This site posed a mixed chemical problem. A binder had to meet a strand edge, whose backbone needs hydrogen-bond partners, alongside helices and loops that mingle greasy, aromatic and charged side chains. The target was a KTSC domain-containing protein from Paenibacillus, possibly a single domain of it, and the binder was a nanobody.

Target: MLVPVESKQIAFCSYNEDEASLYLYYHTGDVAIFSSIGKTDYQTVIDSPNRYDTLMSLMKKCQSEEQLHSMFPGYEQK

Starting nanobody: QVQLQESGGGLVQAGGSLRLSCAASGSSLDIYNVGWYRQAPGKEREQVAGITIGGSTRYADSVKGRFTISRDNDTVYLQMNSLKPEDTAVYYCAAVLATKRPPPPGSEYWGQGTQVTVSS

Predicted structure:
């Protein structure tokens, strides 16, 4: 079930209750996936008057130094 | 499509400072985790610093205490102080959508690089 976010960056979001996963669909065509998201947190996003800001707040809490370590675990040639 | 542009590179004497900037066209950087990387001639590219959308940071041991990564909504900066000749390299910024899972290979966006040269 795709829910519009109405922002320049994110077009839609969806939630998979069985996985406890939040899916973000960007206007670029990219998809981001956040696990361990409770249904209550998702409902707060849906009910928000500014879904983008609420999503960003949720996503920021899920990001730590661990994501930076695994972001580029080595290096890549251009 | 996101395009990254580095700026602020150049020639500086040892002990000097430079501030690099990384900006995106076509989108803001506020949804991306961003890293600075460098590659010297004959060496492998290495991560110098990284910053999450929430402001958490990571630094290579070789630059801790000398370099500071920071961000606002549209731009990511690398303040480089107490520069040494071994800091000479092409510096790249790279951006990956913030996500809980590891990003797929090749999903990162890279800038073209900016040369930093530190003379003794």
């Amino acid at each position: 079930m795709l829910v519009p976010v109405e922002s320049k960056q994110i077009a839609f979001c969806s939630y998979n209750e069985d996985e406890a996963s939040l899916y973000l669909y960007y206007h670029t065509g990219d998809v981001a996936i956040f696990s361990s998201i409770g249904k209550t947190d998702y409902q707060t996003v849906i009910d928000s008057p500014n879904r983008y800001d609420t999503l960003m707040s949720l996503m920021k809490k899920c990001q730590s130094e661990e994501q930076l370590h695994s972001m580029f675990p080595g290096y890549e040639q251009k | 499509q996101v395009q990254l542009q580095e700026s602020g590179g150049g020639l500086v004497q040892a002990g000097g400072s430079l501030r690099l900037s990384c900006a995106a066209s076509g989108s803001s950087l506020d949804i991306y985790n961003v890293g600075w990387y460098r590659q010297a001639p004959g060496k492998e590219r290495e991560q110098v610093a990284g910053i999450t959308i929430g402001g958490s940071t990571r630094y290579a041991d070789s630059v801790k205490g000398r370099f500071t990564i920071s961000r606002d909504n549209d731009t990511v900066y690398l303040q480089m102080n107490s520069l040494k000749p071994e800091d000479t390299a092409v510096y790249y910024c790279a951006a990956v959508l913030a996500t809980k899972r590891p990003p797929p290979p090749g999903s990162e966006y890279w800038g073209q690089g900016t040369q930093v040269t530190v003379s003794s």

No experiment stood behind the structures or the binding outcomes; both were predictions. Residues were numbered sequentially along each chain, not by an antibody scheme. All substitutions were in the binder, each made on the running best.

## Candidate 1: Y32F and L97T

Binder Tyr32 in CDR1 had no steady contact, while Leu97 in CDR3 rested against target Tyr26 and Asp30. On this prediction, Y32F with L97T would leave binding about the same, so the starting design stayed. Phe32 also found no partner. Thr97 kept leucine's neighbors and hydrogen-bonded to target Asp30, perhaps trading greasy surface for a polar contact of similar worth.

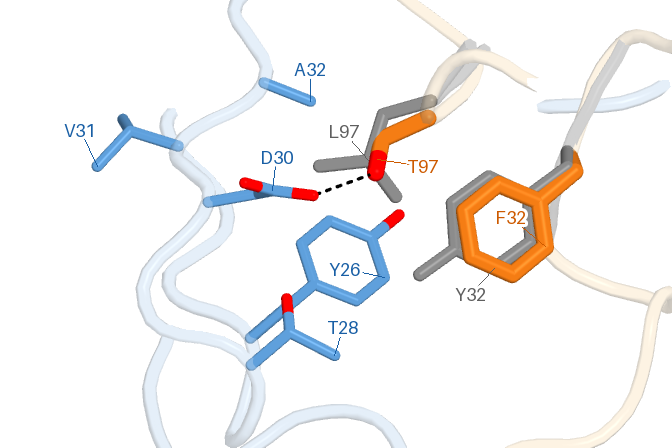
L97T and Y32F, with old side chains gray, new ones orange, and target residues including Tyr26 and Asp30 blue. Dashes in these pictures mark polar contacts in a single prediction; only those that persist from model to model count as bonds in the text.

## Candidate 2: T99S and R101G

In CDR3, Thr99 touched target Ala32 and hydrogen-bonded to the Ile33 backbone and to Gln63; binder Arg101 lay against target Ile33. For binding, T99S with R101G was predicted to be beneficial, and both were carried forward. Ser99 kept only its backbone bond to target Gln63, and Gly101 made little contact. Between them, however, binder Lys100 gained backbone pairing with target Ser35 while giving up a bond to Cys62. Smaller flanking residues probably let the loop follow the strand further.

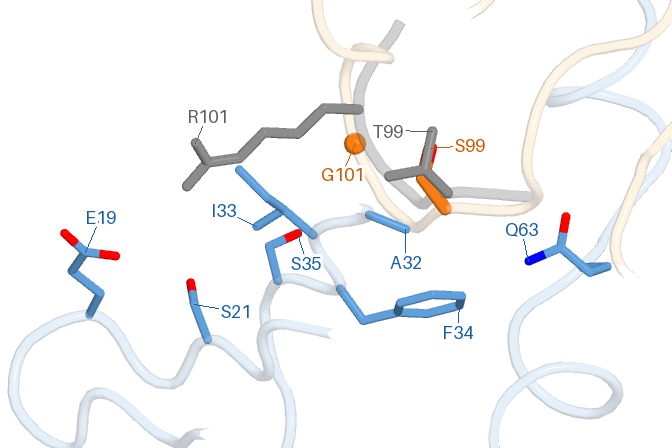
T99S and R101G near target Ala32, Ile33, Phe34, Ser35 and Gln63.

## Candidate 3: K100L

Binder Lys100 paired backbones with target Ile33 and Ser35, lay against Phe34 and Cys62, and hydrogen-bonded to the Ser36 backbone. Judged against the running best, the K100L variant's predicted hold was looser. Leucine kept target Ile33, Phe34 and Cys62 but lost Ser35 and Ser36. Lysine probably suited this spot because its slender chain can cross a hydrophobic patch and still deliver a hydrogen-bond donor beyond it.

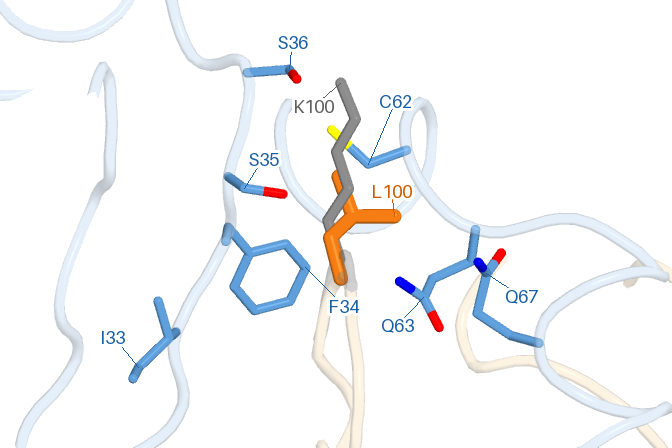
K100L beside target Ile33, Phe34, Ser35, Ser36 and Cys62.

## Candidate 4: R58A and K100L

Arg58 in CDR2 touched target Glu65, Leu68 and His69, with a salt bridge to the glutamate and a hydrogen bond to the histidine; binder Lys100 held the strand. R58A with K100L was flagged as a possible affinity loss in the prediction. Ala58 only grazed target Leu68, and Leu100 again lost target Ser35 and Ser36. Since K100L had fared worse alone, the cost of removing the arginine remained unclear.

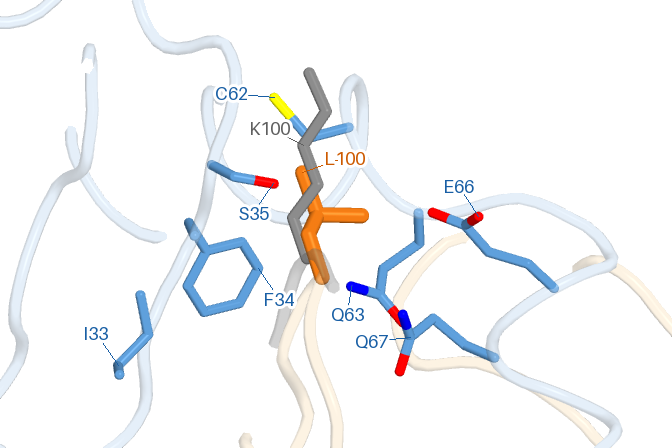
K100L among target Ile33, Phe34, Ser35, Cys62 and Gln67.

## Candidate 5: S56G and Y109G

Ser56 in CDR2 brushed target Leu68, and Tyr109 in CDR3 hydrogen-bonded to target Asp30. Assessed together, S56G and Y109G underperformed the running best by a wide margin in predicted binding. The complex could not be modelled reliably, so no contacts could be read. The glycines may have loosened the loops, besides removing the tyrosine's hydrogen bond.

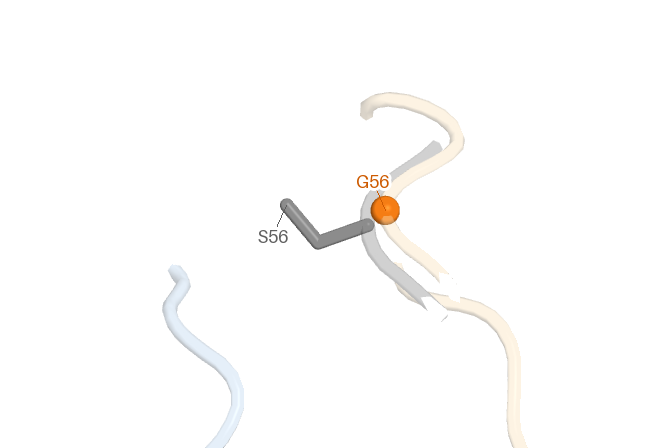
S56G laid onto the earlier design's pose, with no target residue near enough to draw.

## Candidate 6: Y32S and K100Y

Binder Tyr32 now skimmed target Asp30, while binder Lys100 ran along the target from Ile33 to Ser36. On this prediction, Y32S with K100Y would make binding much weaker. No trustworthy arrangement emerged. A rigid ring may have fitted lysine's place poorly, or losing Tyr32 may have unsettled CDR1.

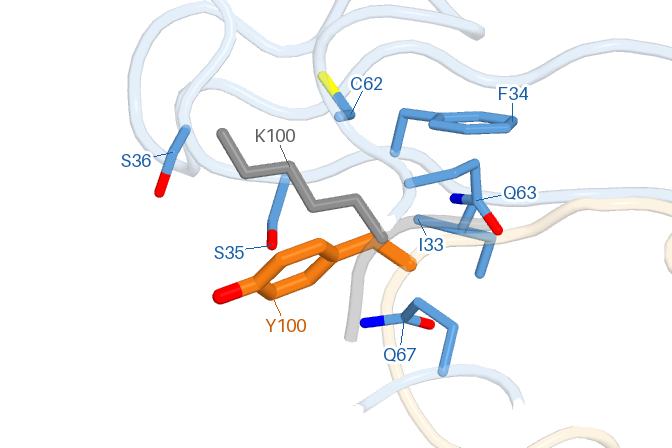
K100Y with target Ile33, Phe34, Ser35, Ser36 and Cys62.

## Candidate 7: S99Y and G101A

Binder Ser99 bonded through its backbone to target Gln63, and binder Gly101 lightly touched target Ser35 and Gln67. For binding, S99Y with G101A was predicted to be strongly detrimental. The nanobody's placement became uncertain. Crowding near the strand was a plausible cause, though neither substitution was tested alone.

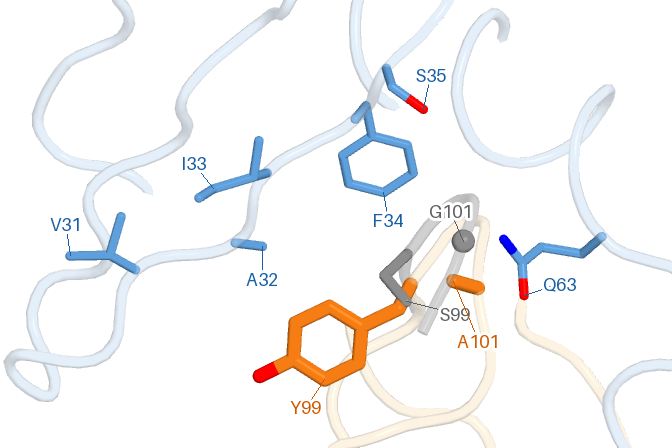
S99Y and G101A near target Ala32, Ile33, Phe34, Ser35 and Gln63.

## Candidate 8: I31V

Ile31 in CDR1 sat against target Gln9 and Tyr26. Judged against the running best, the I31V variant's modelled hold was firmer, and valine was carried forward. It kept both partners and regained target Tyr52, which isoleucine had touched in the starting design. Being one carbon shorter, it apparently settled more snugly among the tyrosines.

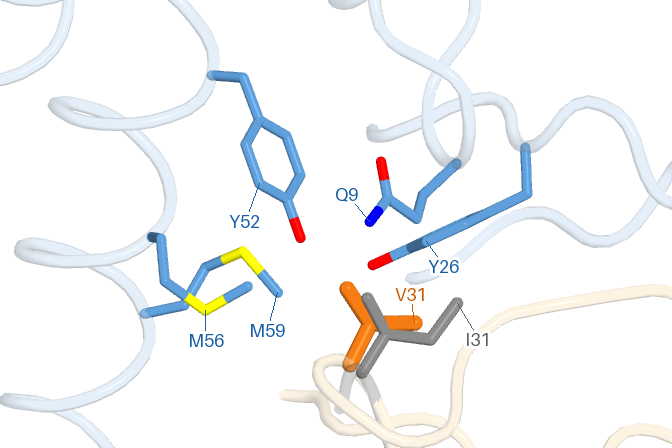
I31V with target Gln9, Tyr26, Tyr52 and Met56.

## Candidate 9: I53V and A98R

Ile53 in CDR2 nestled against target Met59, Lys60 and Gln63; Ala98 in CDR3 grazed target Ala32, Phe34 and Gln63. I53V with A98R was flagged as a possible large loss of predicted affinity. The model gave no dependable complex. Arginine may have been too large for alanine's place, although shortening Ile53 could also have mattered.

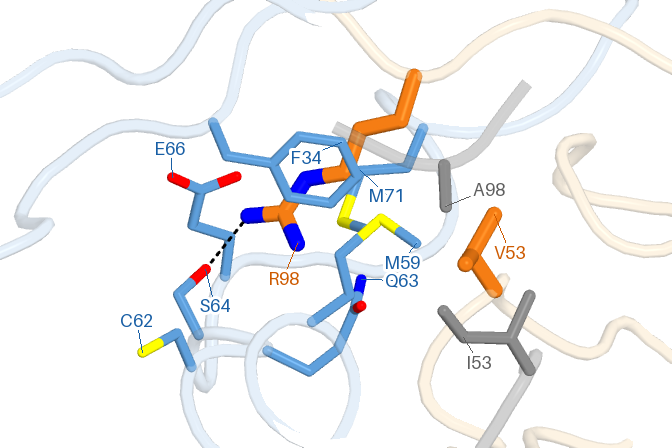
A98R and I53V near target Phe34, Met59, Cys62 and Gln63.

## Candidate 10: T57Y and P104L

Thr57 in CDR2 had only faint contact with target Glu65 and Leu68, as did Pro104 in CDR3 with target Val31 and Ala32. Assessed together, T57Y and P104L outperformed the running best in predicted binding, and both were kept. Tyr57 remained peripheral, but Leu104 settled onto target Val31 and Ile33, and binder Glu108 and Trp110 reached target Phe72. Covering the strand's greasy side chains was a likely benefit, though leucine's share was not isolated.

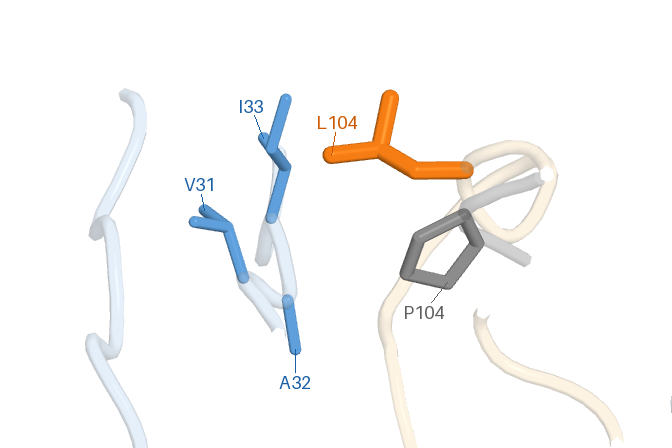
P104L beside target Val31, Ala32 and Ile33.

## Candidate 11: I53W and R58D

Binder Ile53 touched target Met59, Lys60 and Gln63, and binder Arg58 lay along target Glu65, Leu68 and His69. On this prediction, I53W with R58D would make binding far weaker. The nanobody shifted: Trp53 traded target Gln63 for Met56, Asp58 kept only target Leu68, and contacts with target Tyr52 and Phe72 were lost elsewhere. Tryptophan's bulk and a negative charge near target Glu65 could each have displaced it.

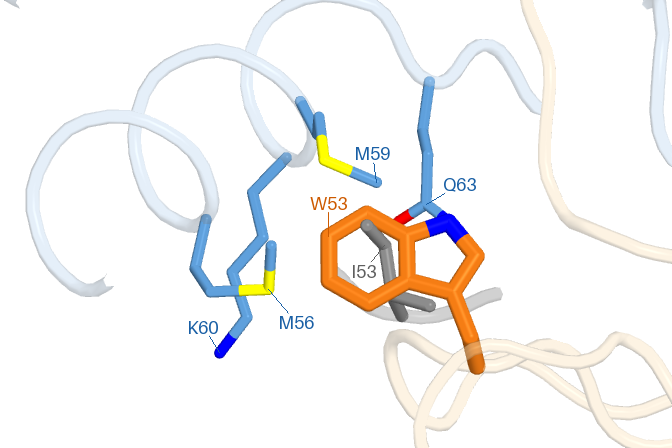
I53W against target Met56, Met59, Lys60 and Gln63.

## Candidate 12: V31I and Y109F

Binder Val31 touched target Gln9, Tyr26 and Tyr52, while binder Tyr109 hydrogen-bonded to target Asp30. For binding, V31I with Y109F was predicted to be detrimental. Ile31 exchanged target Tyr52 for Met56, and binder Asp30 lost its bond to that tyrosine, consistent with valine's earlier advantage. Phe109, lacking a hydroxyl, could no longer bond to target Asp30, which may have added to the loss.

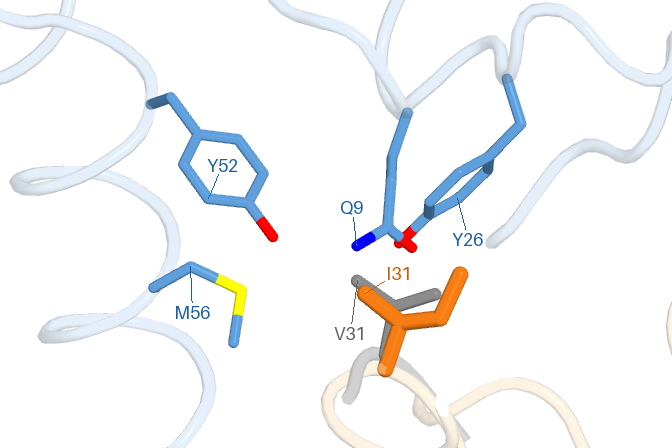
V31I among target Gln9, Tyr26, Tyr52 and Met56.

## Candidate 13: R58F

Binder Arg58 stretched across target Glu65, Leu68 and His69, though by now without its salt bridge. Judged against the running best, the R58F variant's predicted hold was looser. Phenylalanine kept target His69 and reached Phe72 but left Glu65 and Leu68, and binder Gln47 lost its bond to the target Leu68 backbone. A long, flexible cation seemed to match this partly acidic helix better than a ring did.

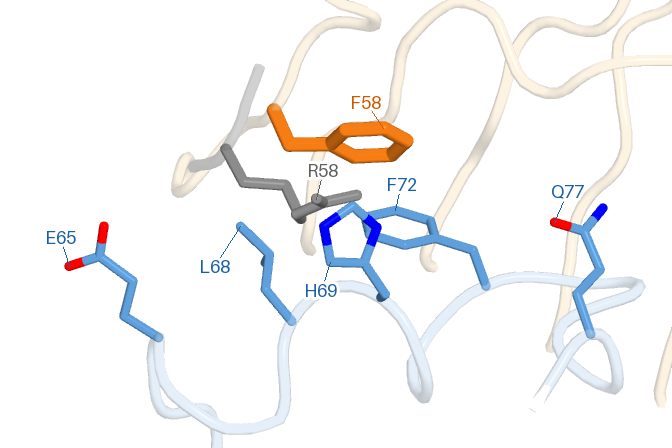
R58F near target Glu65, Leu68, His69 and Phe72.

## Candidate 14: I51M and A94V

Ile51 in CDR2 brushed target Leu68, and Ala94 at the base of CDR3 touched target Phe72. I51M with A94V was flagged as a possible loss of computed affinity. Both new residues kept the same partners, leaving no direct explanation. Binder Gln47, Arg58 and Glu108 lost contact with target Leu68, Glu65 and Phe72, respectively, so the added bulk may have disturbed the surrounding fit.

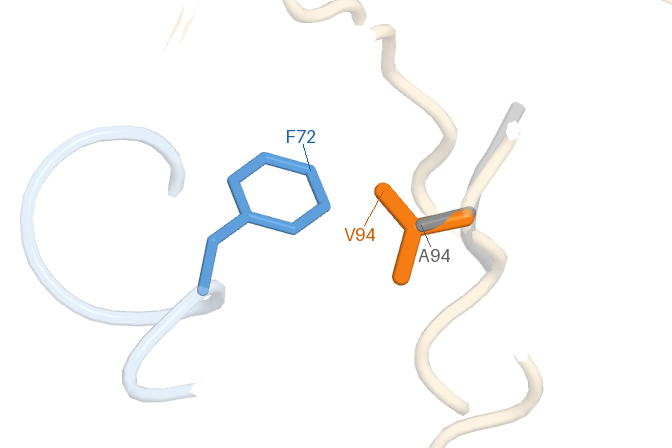
A94V beside target Phe72.

## Candidate 15: V31I and K100F

Binder Val31 sat with target Gln9, Tyr26 and Tyr52, and binder Lys100 bonded to target Ile33, Ser35 and Ser36. Assessed together, V31I and K100F fell far below the running best in predicted binding. Ile31 again left target Tyr52. Phe100 still paired with target Ile33 but lost the bonds to Ser35 and Ser36, and binder Leu104 came away from the strand. The ring probably hindered CDR3 from lying along the target, compounding isoleucine's poorer fit.

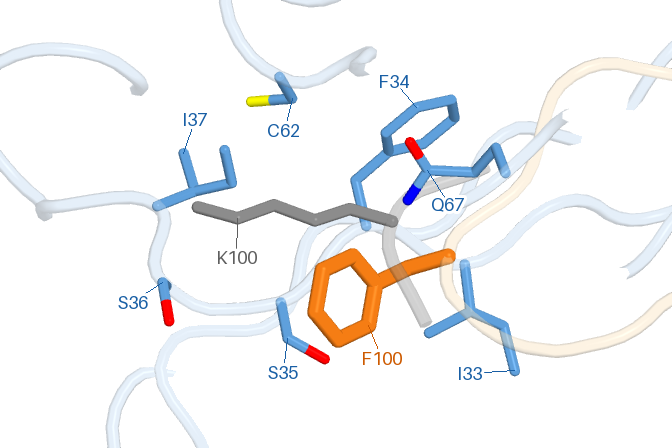
K100F with target Ile33, Phe34, Ser35, Ser36 and Cys62.

## Candidate 16: S99G and G101D

Binder Ser99 made backbone hydrogen bonds to target Gln63 and Gln67, and binder Gly101 skimmed target Ser35. On this prediction, S99G with G101D would weaken binding greatly. Gly99 took over the pairing with target Ile33 from binder Lys100, which also lost target Phe34, while Asp101 only grazed target Gln67. The loop had apparently slipped out of register with the strand.

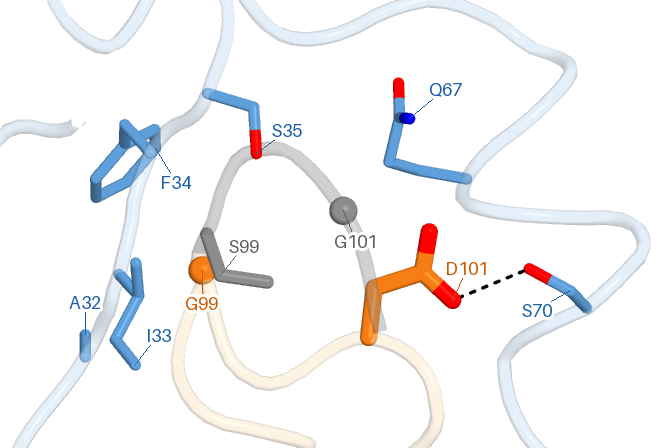
S99G and G101D near target Ile33, Phe34, Ser35 and Gln67.

## Candidate 17: N33I

Asn33 in CDR1 hydrogen-bonded to target Gln63. For binding, N33I was predicted to be detrimental. Isoleucine touched target Gln63, Gln67 and Met71 but could not replace the hydrogen bond, and binder Gln47 and Arg58 lost their contacts with target Leu68 and Glu65. Extra hydrophobic contact seemed a poor exchange for a matched pair of amides.

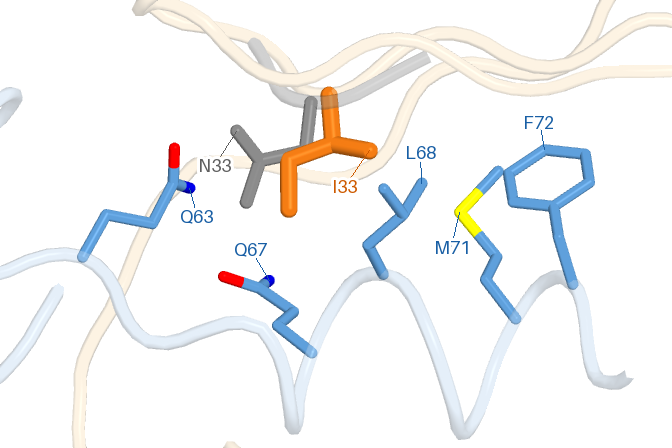
N33I among target Gln63, Gln67, Leu68, Met71 and Phe72.

## The overall best

Candidate 10 was the best design, carrying I31V, T57Y, T99S, R101G and P104L. Its predicted binding was far better than the start's, and its interface was modelled with confidence.

Final nanobody: QVQLQESGGGLVQAGGSLRLSCAASGSSLDVYNVGWYRQAPGKEREQVAGITIGGSYRYADSVKGRFTISRDNDTVYLQMNSLKPEDTAVYYCAAVLASKGPPLPGSEYWGQGTQVTVSS

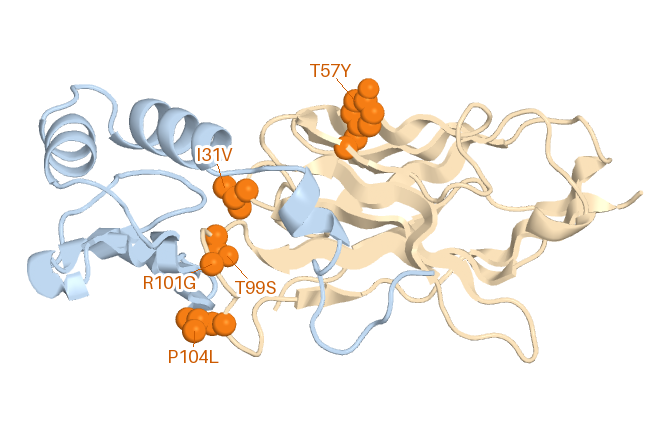
The final complex, with the target pale blue, the binder pale orange, and side chains that differ from the start as orange spheres.

## What the target wanted

The predictions favored a CDR3 paired with the target's strand at Ile33 and Ser35. In the binder, this meant lysine at 100 for its reach and polar tip, small Ser99 and Gly101 on either side, and hydrophobic Leu104 over target Val31 and Ile33. CDR1 did best with compact Val31 among the target's tyrosines and polar Asn33 facing target Gln63. CDR2 did best with medium-sized, aliphatic Ile53 near target Met59 and long, cationic Arg58 near target Glu65. Binder Tyr109 offered a hydroxyl to target Asp30, while binder Tyr37, Ala94, Val96 and Trp110 surrounded target Phe72.

The clearest substitutions to avoid, each predicted to weaken binding on its own, were leucine at binder position 100, phenylalanine at 58 and isoleucine at 33; isoleucine also trailed valine at 31. Evidence from paired substitutions argued more tentatively against rings at 100, extra bulk at 53, 94, 98 or 99, acids at 58 or 101, and losing the hydroxyl at 109.